Scientist: The target is a DUF393 domain-containing protein from Chloroflexota.

Target sequence: MAKNKIVFYDHNCKICTCFAVWMSKRTNYWRFYPNDLQTVESLGFVIDQNTLATKIVVYDKKLFFGGIAILNIFAKSGGILGFLSKFFLLLKFLYPIYFLGYYLFSKNRSKFGFLIKYLNC

Starting minibinder: SPLSPEEQRRLNRDLRGQRELDAMLDDFARKLDAALAAFGRGDFDEAARIARELLGEFAAMHEIQYARAQ

In silico complex, binder last:
């Protein structure tokens, strides 16, 4: 059975992989898996390839996508980021902004390559 | 172990809703780029026209998200 607390990340994305590694050291709430179709299906999920290829996907009793998924990951990680993420998740009128922000970041990922150079990954 | 039938139905609804939202996000991003390009050219009438369309699309996204949250 696929368990709750799953994150499917794009392991071909250096920032995404760095995030998964960093978050794994910060908390043991989440289990991180690469988002290839074979791995996703082996865990009992049927998720279309376009969704997997374009955004982070989180499962914890339900699916979360993109910016909302990121906020949910941080919400279970504790600390100041955990508190702020829980607060922002209460502000439902801001959800379109969270989706738009993640979408624009994801579409312009190559423009943020400089961040990889400054990360300890 | 597979998801329960109820969990699978919720998962499929979540996926369908996200695909609809993705289409709206893609259209919004294209129009935002067009509006910024018009503004950079000094075509403020075109930039304003597109900006009004963007506000309408944002309101539609908000309404869809509100309805899904209920």
């Amino acid at each position: 059975m696929a368990k709750n607390k799953i994150v499917f990340y794009d392991h071909n994305c250096k920032i995404c992989t760095c995030f998964a590694v960093w978050m794994s050291k910060r908390t043991n709430y989440w289990r991180f898996y690469p988002n290839d179709l074979q791995t996703v299906e082996s865990l009992g999920f049927v998720i279309d390839q376009n969704t997997l290829a374009t955004k982070i996907v989180v499962y914890d009793k339900k699916l979360f996508f993109g910016g909302i998924a990121i906020l949910n990951i941080f919400a279970k990680s504790g600390g100041i980021l955990g508190f702020l993420s829980k607060f922002f998740l209460l502000l439902k009128f801001l959800y379109p902004i969270y989706f738009l922000g993640y979408y624009l970041f994801s579409k312009n990922r190559s423009k943020f390559g400089f961040l990889i150079k400054y990360l300890n990954c | 172990s597979p998801l329960s039938p109820e969990e699978q139905r919720r998962l499929n609804r979540d996926l369908r809703g996200q695909r609809e939202l993705d289409a709206m996000l893609d259209d919004f991003a294209r129009k935002l780029d067009a509006a910024l390009a018009a503004f950079g050219r000094g075509d403020f009438d075109e930039a304003a026209r597109i900006a009004r369309e963007l506000l309408g699309e944002f309101a539609a996204m908000h309404e869809i998200q509100y309805a899904r949250a209920q």

All structures and binding outcomes here are predictions from modelled interfaces, not measurements.

The first trial is Arg10Glu in the binder's first helix, where the arginine only grazes target Lys61. What happens?

Colleague: Predicted binding is weaker, so the starting design remains the reference. The variant cannot be placed reliably on the target, so contacts don't explain the cost of reversing this charge.

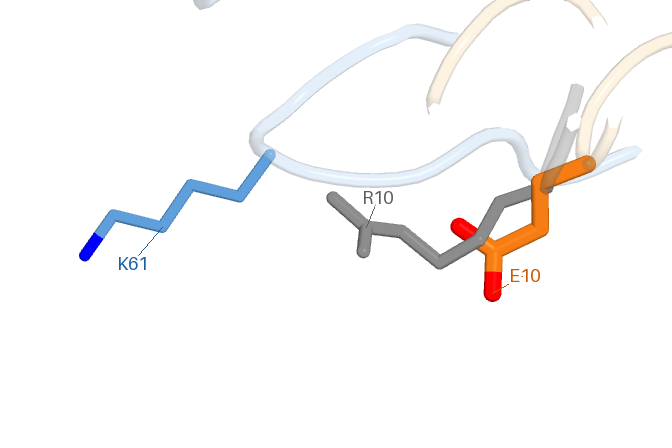
Arg10Glu near target Lys61, with the old side chain gray, the new one orange and target residues blue. Throughout, dashed lines are the polar contacts of just the one model drawn; only those that persist from model to model count as bonds in the text.

Scientist: Binder Leu3 sits in a loop, against target Phe45. What does Leu3Phe do?

Colleague: It is predicted to bind more tightly and becomes the reference. The ring reaches target Ala2, Gly44 and Tyr59 as well as Phe45, although binder Leu11 loses Phe45. The broader aromatic surface probably covers this patch better.

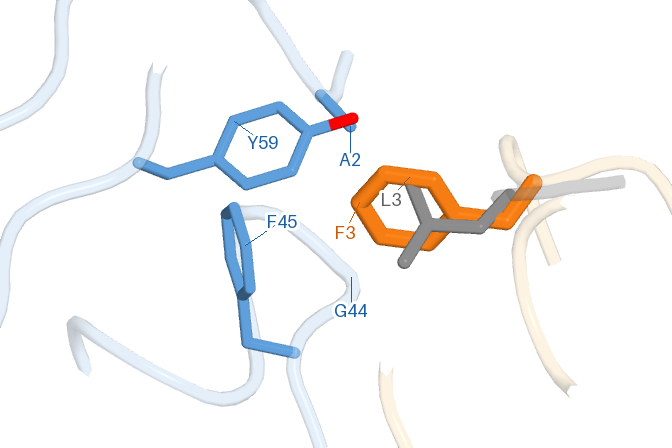
Leu3Phe with target Ala2, Gly44, Phe45 and Tyr59.

Scientist: What about Asp14Leu + Gln18Tyr in the first helix? Asp14 touches target Lys62 and Leu63, hydrogen-bonding to the latter's backbone, while Gln18 meets target Lys55 and Phe65.

Colleague: The pair ranks far worse and is dropped. No dependable placement emerges. Leucine's side chain cannot form that hydrogen bond, which may matter, but this trial doesn't separate the edits.

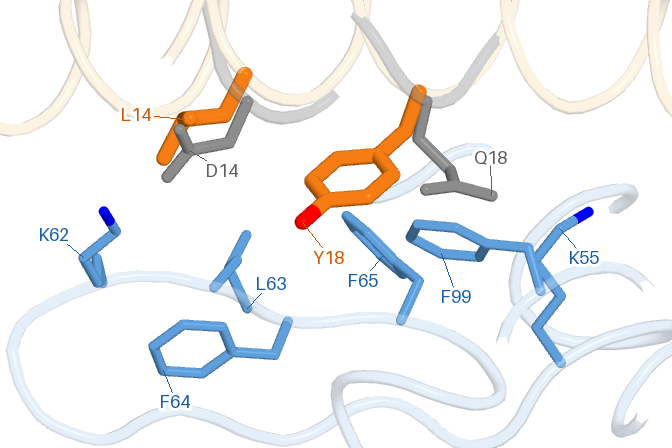
Asp14Leu + Gln18Tyr with target Lys55, Lys62, Leu63 and Phe65.

Scientist: And Asp14Leu + His62Asn? His62, in the second helix, contacts target Phe93 and Pro96 and hydrogen-bonds to Phe93's backbone.

Colleague: Predicted binding is far weaker, and the reference stands. The binder shifts, its Leu14 has no lasting contact, and its Asn62 keeps only target Pro96. Binder Phe3, Leu11 and Leu15 also lose some packing. Both hydrogen bonds vanish, and either loss could contribute.

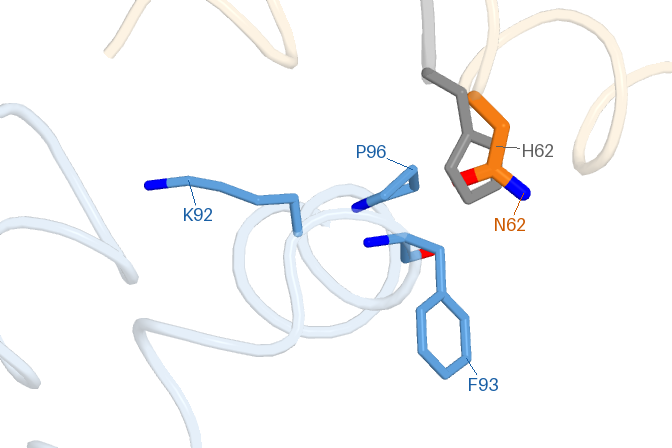
His62Asn with target Lys92, Phe93 and Pro96.

Scientist: Gln65, in the binder's second helix, rests against target Tyr95 and Phe99. How does Gln65Met fare?

Colleague: It ranks about the same, so glutamine stays. Methionine adds target Pro96 while binder Met61 loses it, perhaps an even exchange.

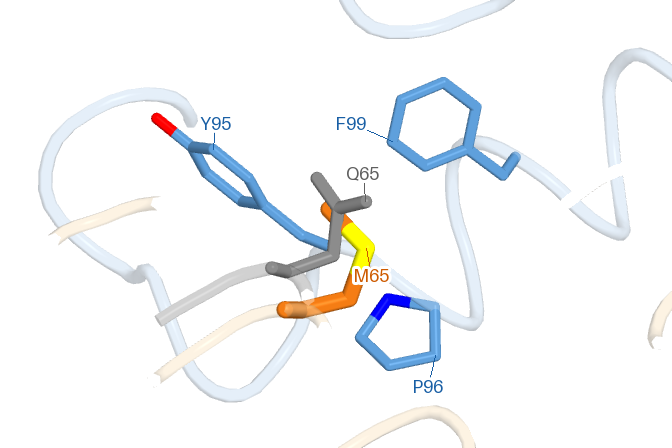
Gln65Met with target Tyr95, Pro96 and Phe99.

Scientist: Binder Pro2, in the opening loop, touches target Gly44. What comes of Pro2Tyr + Asp14Leu?

Colleague: This is expected to be a far weaker binder, and neither edit is kept. The tyrosine adds target Met1, Lys3 and Leu43, with a backbone hydrogen bond to Lys3. The leucine touches target Leu63 but lacks the aspartate's hydrogen bond, a loss that may outweigh any gain in the loop.

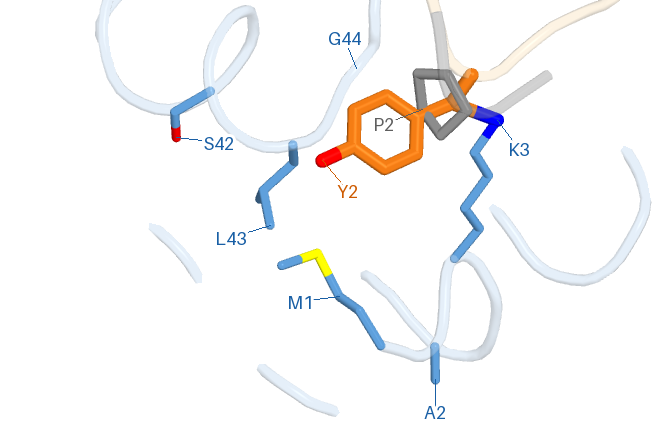
Pro2Tyr with target Met1, Lys3, Leu43 and Gly44.

Scientist: What does Asp14Ile do alone, replacing that same aspartate beside target Lys62 and Leu63?

Colleague: It ranks far worse and is discarded. Its position on the target is uncertain, but this edit does isolate position 14. Together with the leucine variants, it suggests that a hydrophobic side chain cannot replace a carboxylate accepting a backbone hydrogen bond next to a lysine.

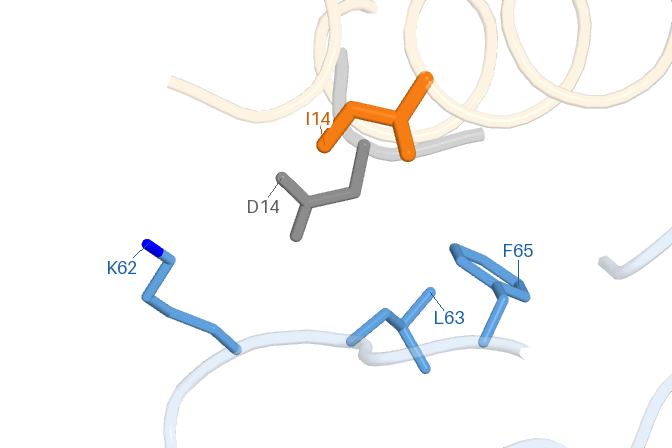
Asp14Ile with target Lys62, Leu63 and Phe65.

Scientist: Next door, binder Leu15 nestles against target Ile47, Leu63 and Phe65. What about Leu15Phe?

Colleague: It is predicted to bind more weakly, so leucine stays. The ring keeps those partners and adds target Asp48 and Thr51, but binder Phe3 loses target Gly44, and binder Asp14 loses target Lys62. The extra bulk may disturb the surrounding fit.

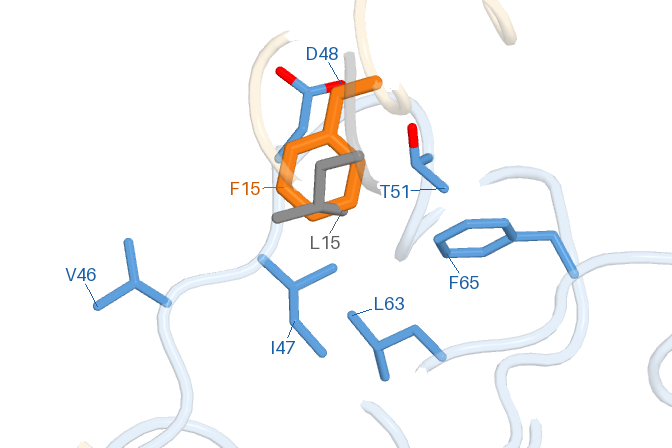
Leu15Phe with target Ile47, Asp48, Thr51, Leu63 and Phe65.

Scientist: In the binder's second helix, Phe58 lies against target Pro96, Ile97 and Leu100. How does Phe58Met compare?

Colleague: Predicted binding is essentially unchanged, and the reference holds. Methionine retains target Pro96 and Ile97, so the ring seems dispensable.

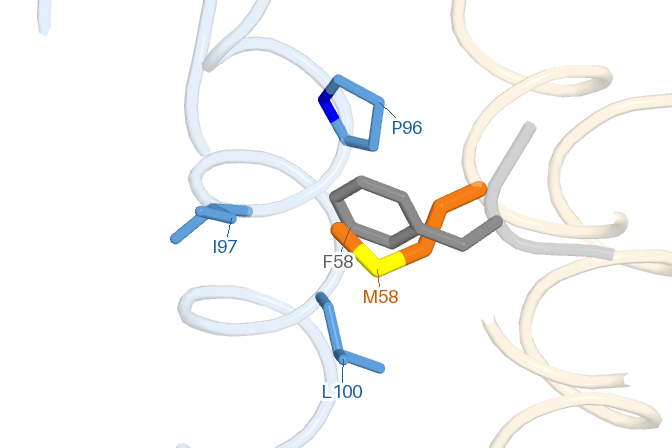
Phe58Met with target Pro96, Ile97 and Leu100.

Scientist: Back in the loop, binder Phe3 touches target Ala2, Gly44, Phe45 and Tyr59. What does Phe3Ile do?

Colleague: It ranks worse, so phenylalanine stays. Isoleucine keeps only target Gly44, which binder Pro2 loses. Binder Gln8 gains a hydrogen bond to target Val46's backbone and binder Leu11 regains target Phe45, but apparently these don't replace the aromatic packing.

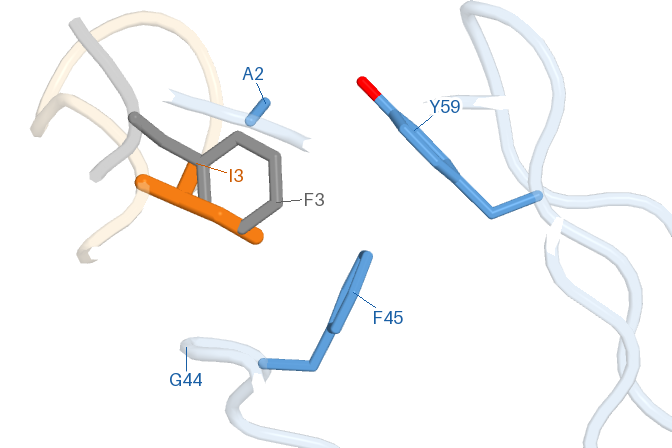
Phe3Ile with target Ala2, Gly44, Phe45 and Tyr59.

Scientist: Arg68, near the end of the binder's second helix, just brushes target Lys62, Phe65 and Phe99. And Arg68Met?

Colleague: Predicted binding is stronger, making this the reference. Methionine settles against target Phe65, binder Asp14 also gains that ring, and binder Arg10 reaches target Lys62. A flexible nonpolar chain probably suits the aromatic surface, and removing a positive charge near the lysine may help.

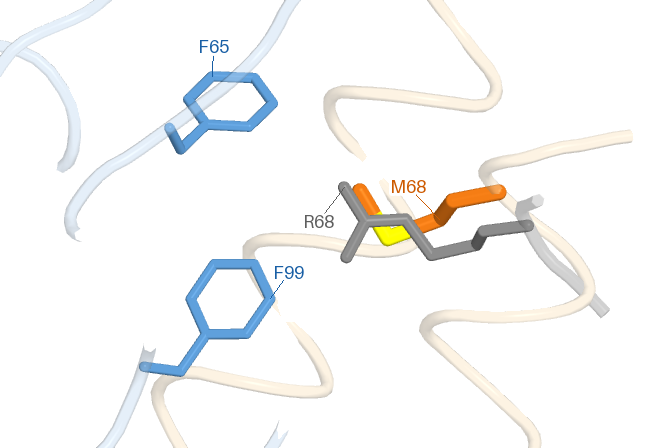
Arg68Met with target Phe65 and Phe99.

Scientist: What about Leu11Ile + Asp26Pro in the first helix? Leu11 contacts target Tyr59 and Leu63, while Asp26 skims target Tyr103.

Colleague: The pair is predicted to bind far more tightly, and both edits enter the reference. Isoleucine keeps the same partners, and proline has no persistent target contact. Elsewhere, binder Met61 gains target Phe99 and Leu100, which binder Gln65 and Leu25 respectively lose, and Gln65 hydrogen-bonds to target Tyr95's backbone. Both new residues constrain the binder's backbone and might adjust how the helices sit, but neither can be credited alone.

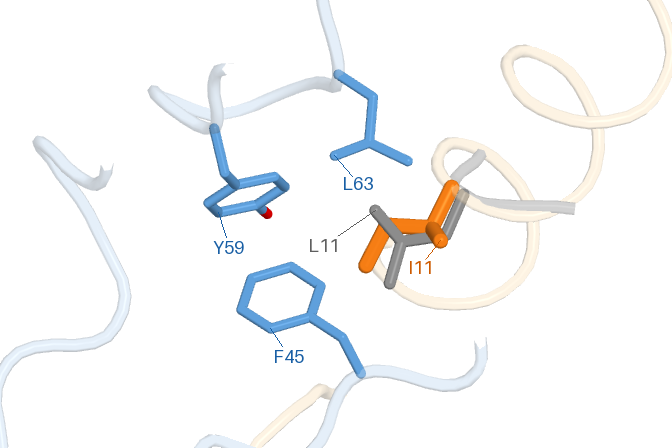
Leu11Ile with target Phe45, Tyr59 and Leu63.

Scientist: Binder Phe58 still meets target Pro96, Ile97 and Leu100. What happens with Phe58Ser?

Colleague: It ranks about level and isn't adopted. Serine hardly reaches target Pro96 and Leu100. As with methionine, the lost packing seems to matter little.

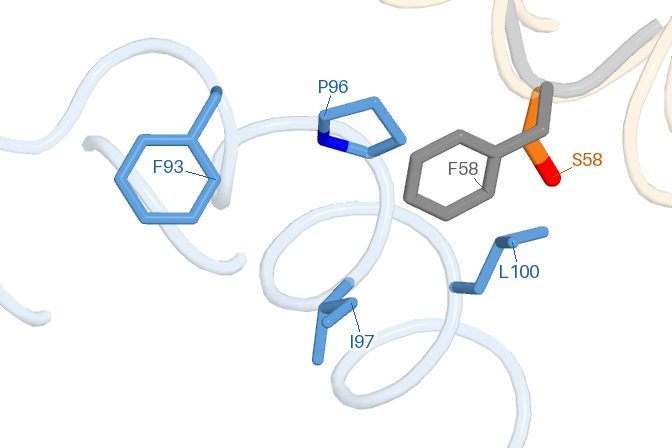
Phe58Ser with target Phe93, Pro96, Ile97 and Leu100.

Scientist: At the second helix's tip, binder Met68 touches target Phe65, and binder Ala69 touches target Lys92. How does Met68Leu + Ala69Met fare?

Colleague: It is expected to be a weaker binder, so the reference stands. The leucine loses target Phe65 and only grazes Lys62. The new methionine adds target Tyr95, while binder Tyr66 loses target Lys92. Either loss might be responsible, since the edits came together.

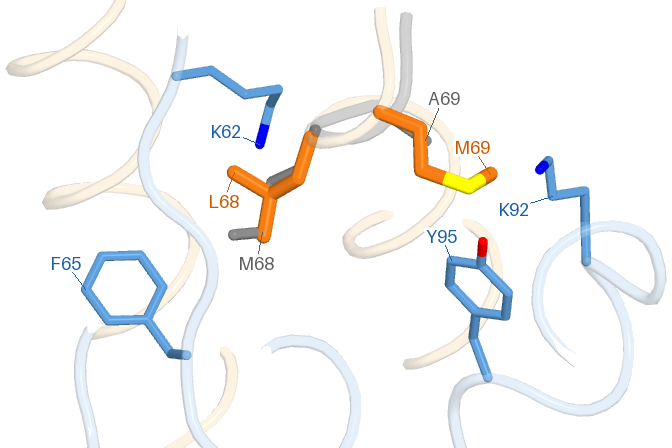
Met68Leu + Ala69Met with target Lys62, Phe65, Lys92 and Tyr95.

Scientist: Glu7, in the binder's first helix, forms a salt bridge with target Lys3. What does Glu7Asp do?

Colleague: Predicted binding is about the same, and glutamate stays. The shorter aspartate loses the bridge and just brushes target Tyr59, while binder Pro2 and Phe3 trade target Lys3 for Ala2. That rearrangement may compensate, or the bridge may be worth little.

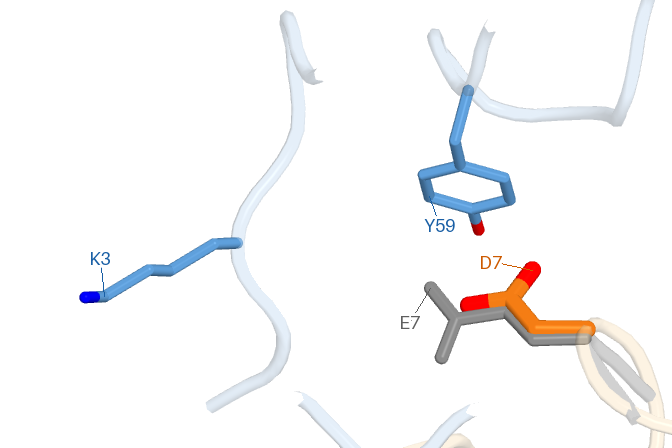
Glu7Asp with target Lys3 and Tyr59.

Scientist: In the same helix, binder Arg19 makes a salt bridge with target Asp48. And Arg19Thr?

Colleague: It ranks much the same, leaving the reference unchanged. Threonine scarcely reaches the aspartate. Salt bridges compete with water for their charges, which may explain why this one seems expendable.

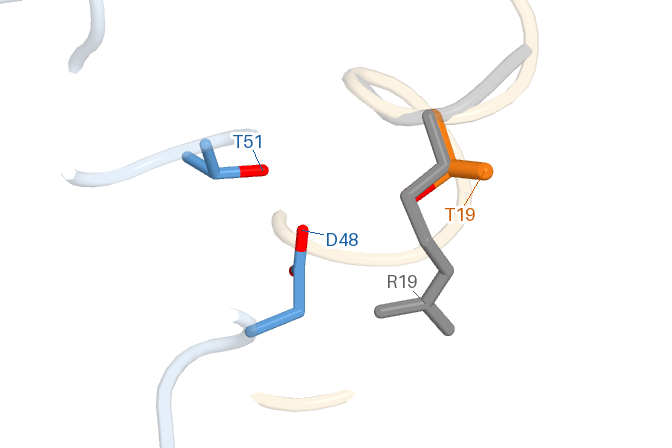
Arg19Thr with target Asp48 and Thr51.

Scientist: Which design ranks best overall?

Colleague: The one carrying Leu3Phe + Leu11Ile + Asp26Pro + Arg68Met. It is predicted to bind far more tightly than the start, with a confidently modelled interface.

Its sequence is: SPFSPEEQRRINRDLRGQRELDAMLPDFARKLDAALAAFGRGDFDEAARIARELLGEFAAMHEIQYAMAQ

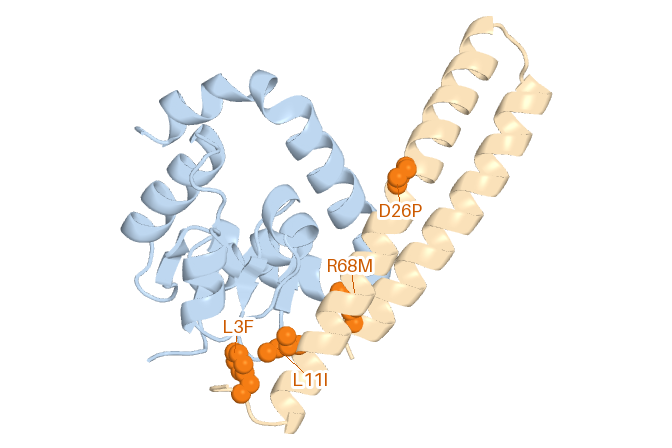
The final complex, with the target pale blue, the binder pale orange and side chains that differ from the start as orange spheres.

Scientist: So what does this target want from a binder?

Colleague: The predictions favor aspartate at binder position 14, hydrogen-bonded to target Leu63's backbone and paired with target Lys62. Around it, they favor well-fitted nonpolar side chains: an aromatic ring at 3 against target Phe45 and Tyr59, leucine at 15 against target Ile47, Leu63 and Phe65, and methionine at 68 against target Phe65. Binder Ile11 and Pro26 are favored as a pair.

Binder Leu21, Leu25, Phe28, Met61, His62 and Gln65 cover the target's hydrophobic stretch from Phe93 to Tyr103, though their individual importance is unsettled. Binder positions 7, 19, 58 and 65 tolerate the substitutions tried.

Above all, the predictions argue against leucine or isoleucine at binder position 14. They also disfavor glutamate at 10, a bulky ring at 15, losing the ring at 3, and Met68Leu + Ala69Met. Extra contacts alone don't ensure stronger predicted binding, especially when they displace existing ones.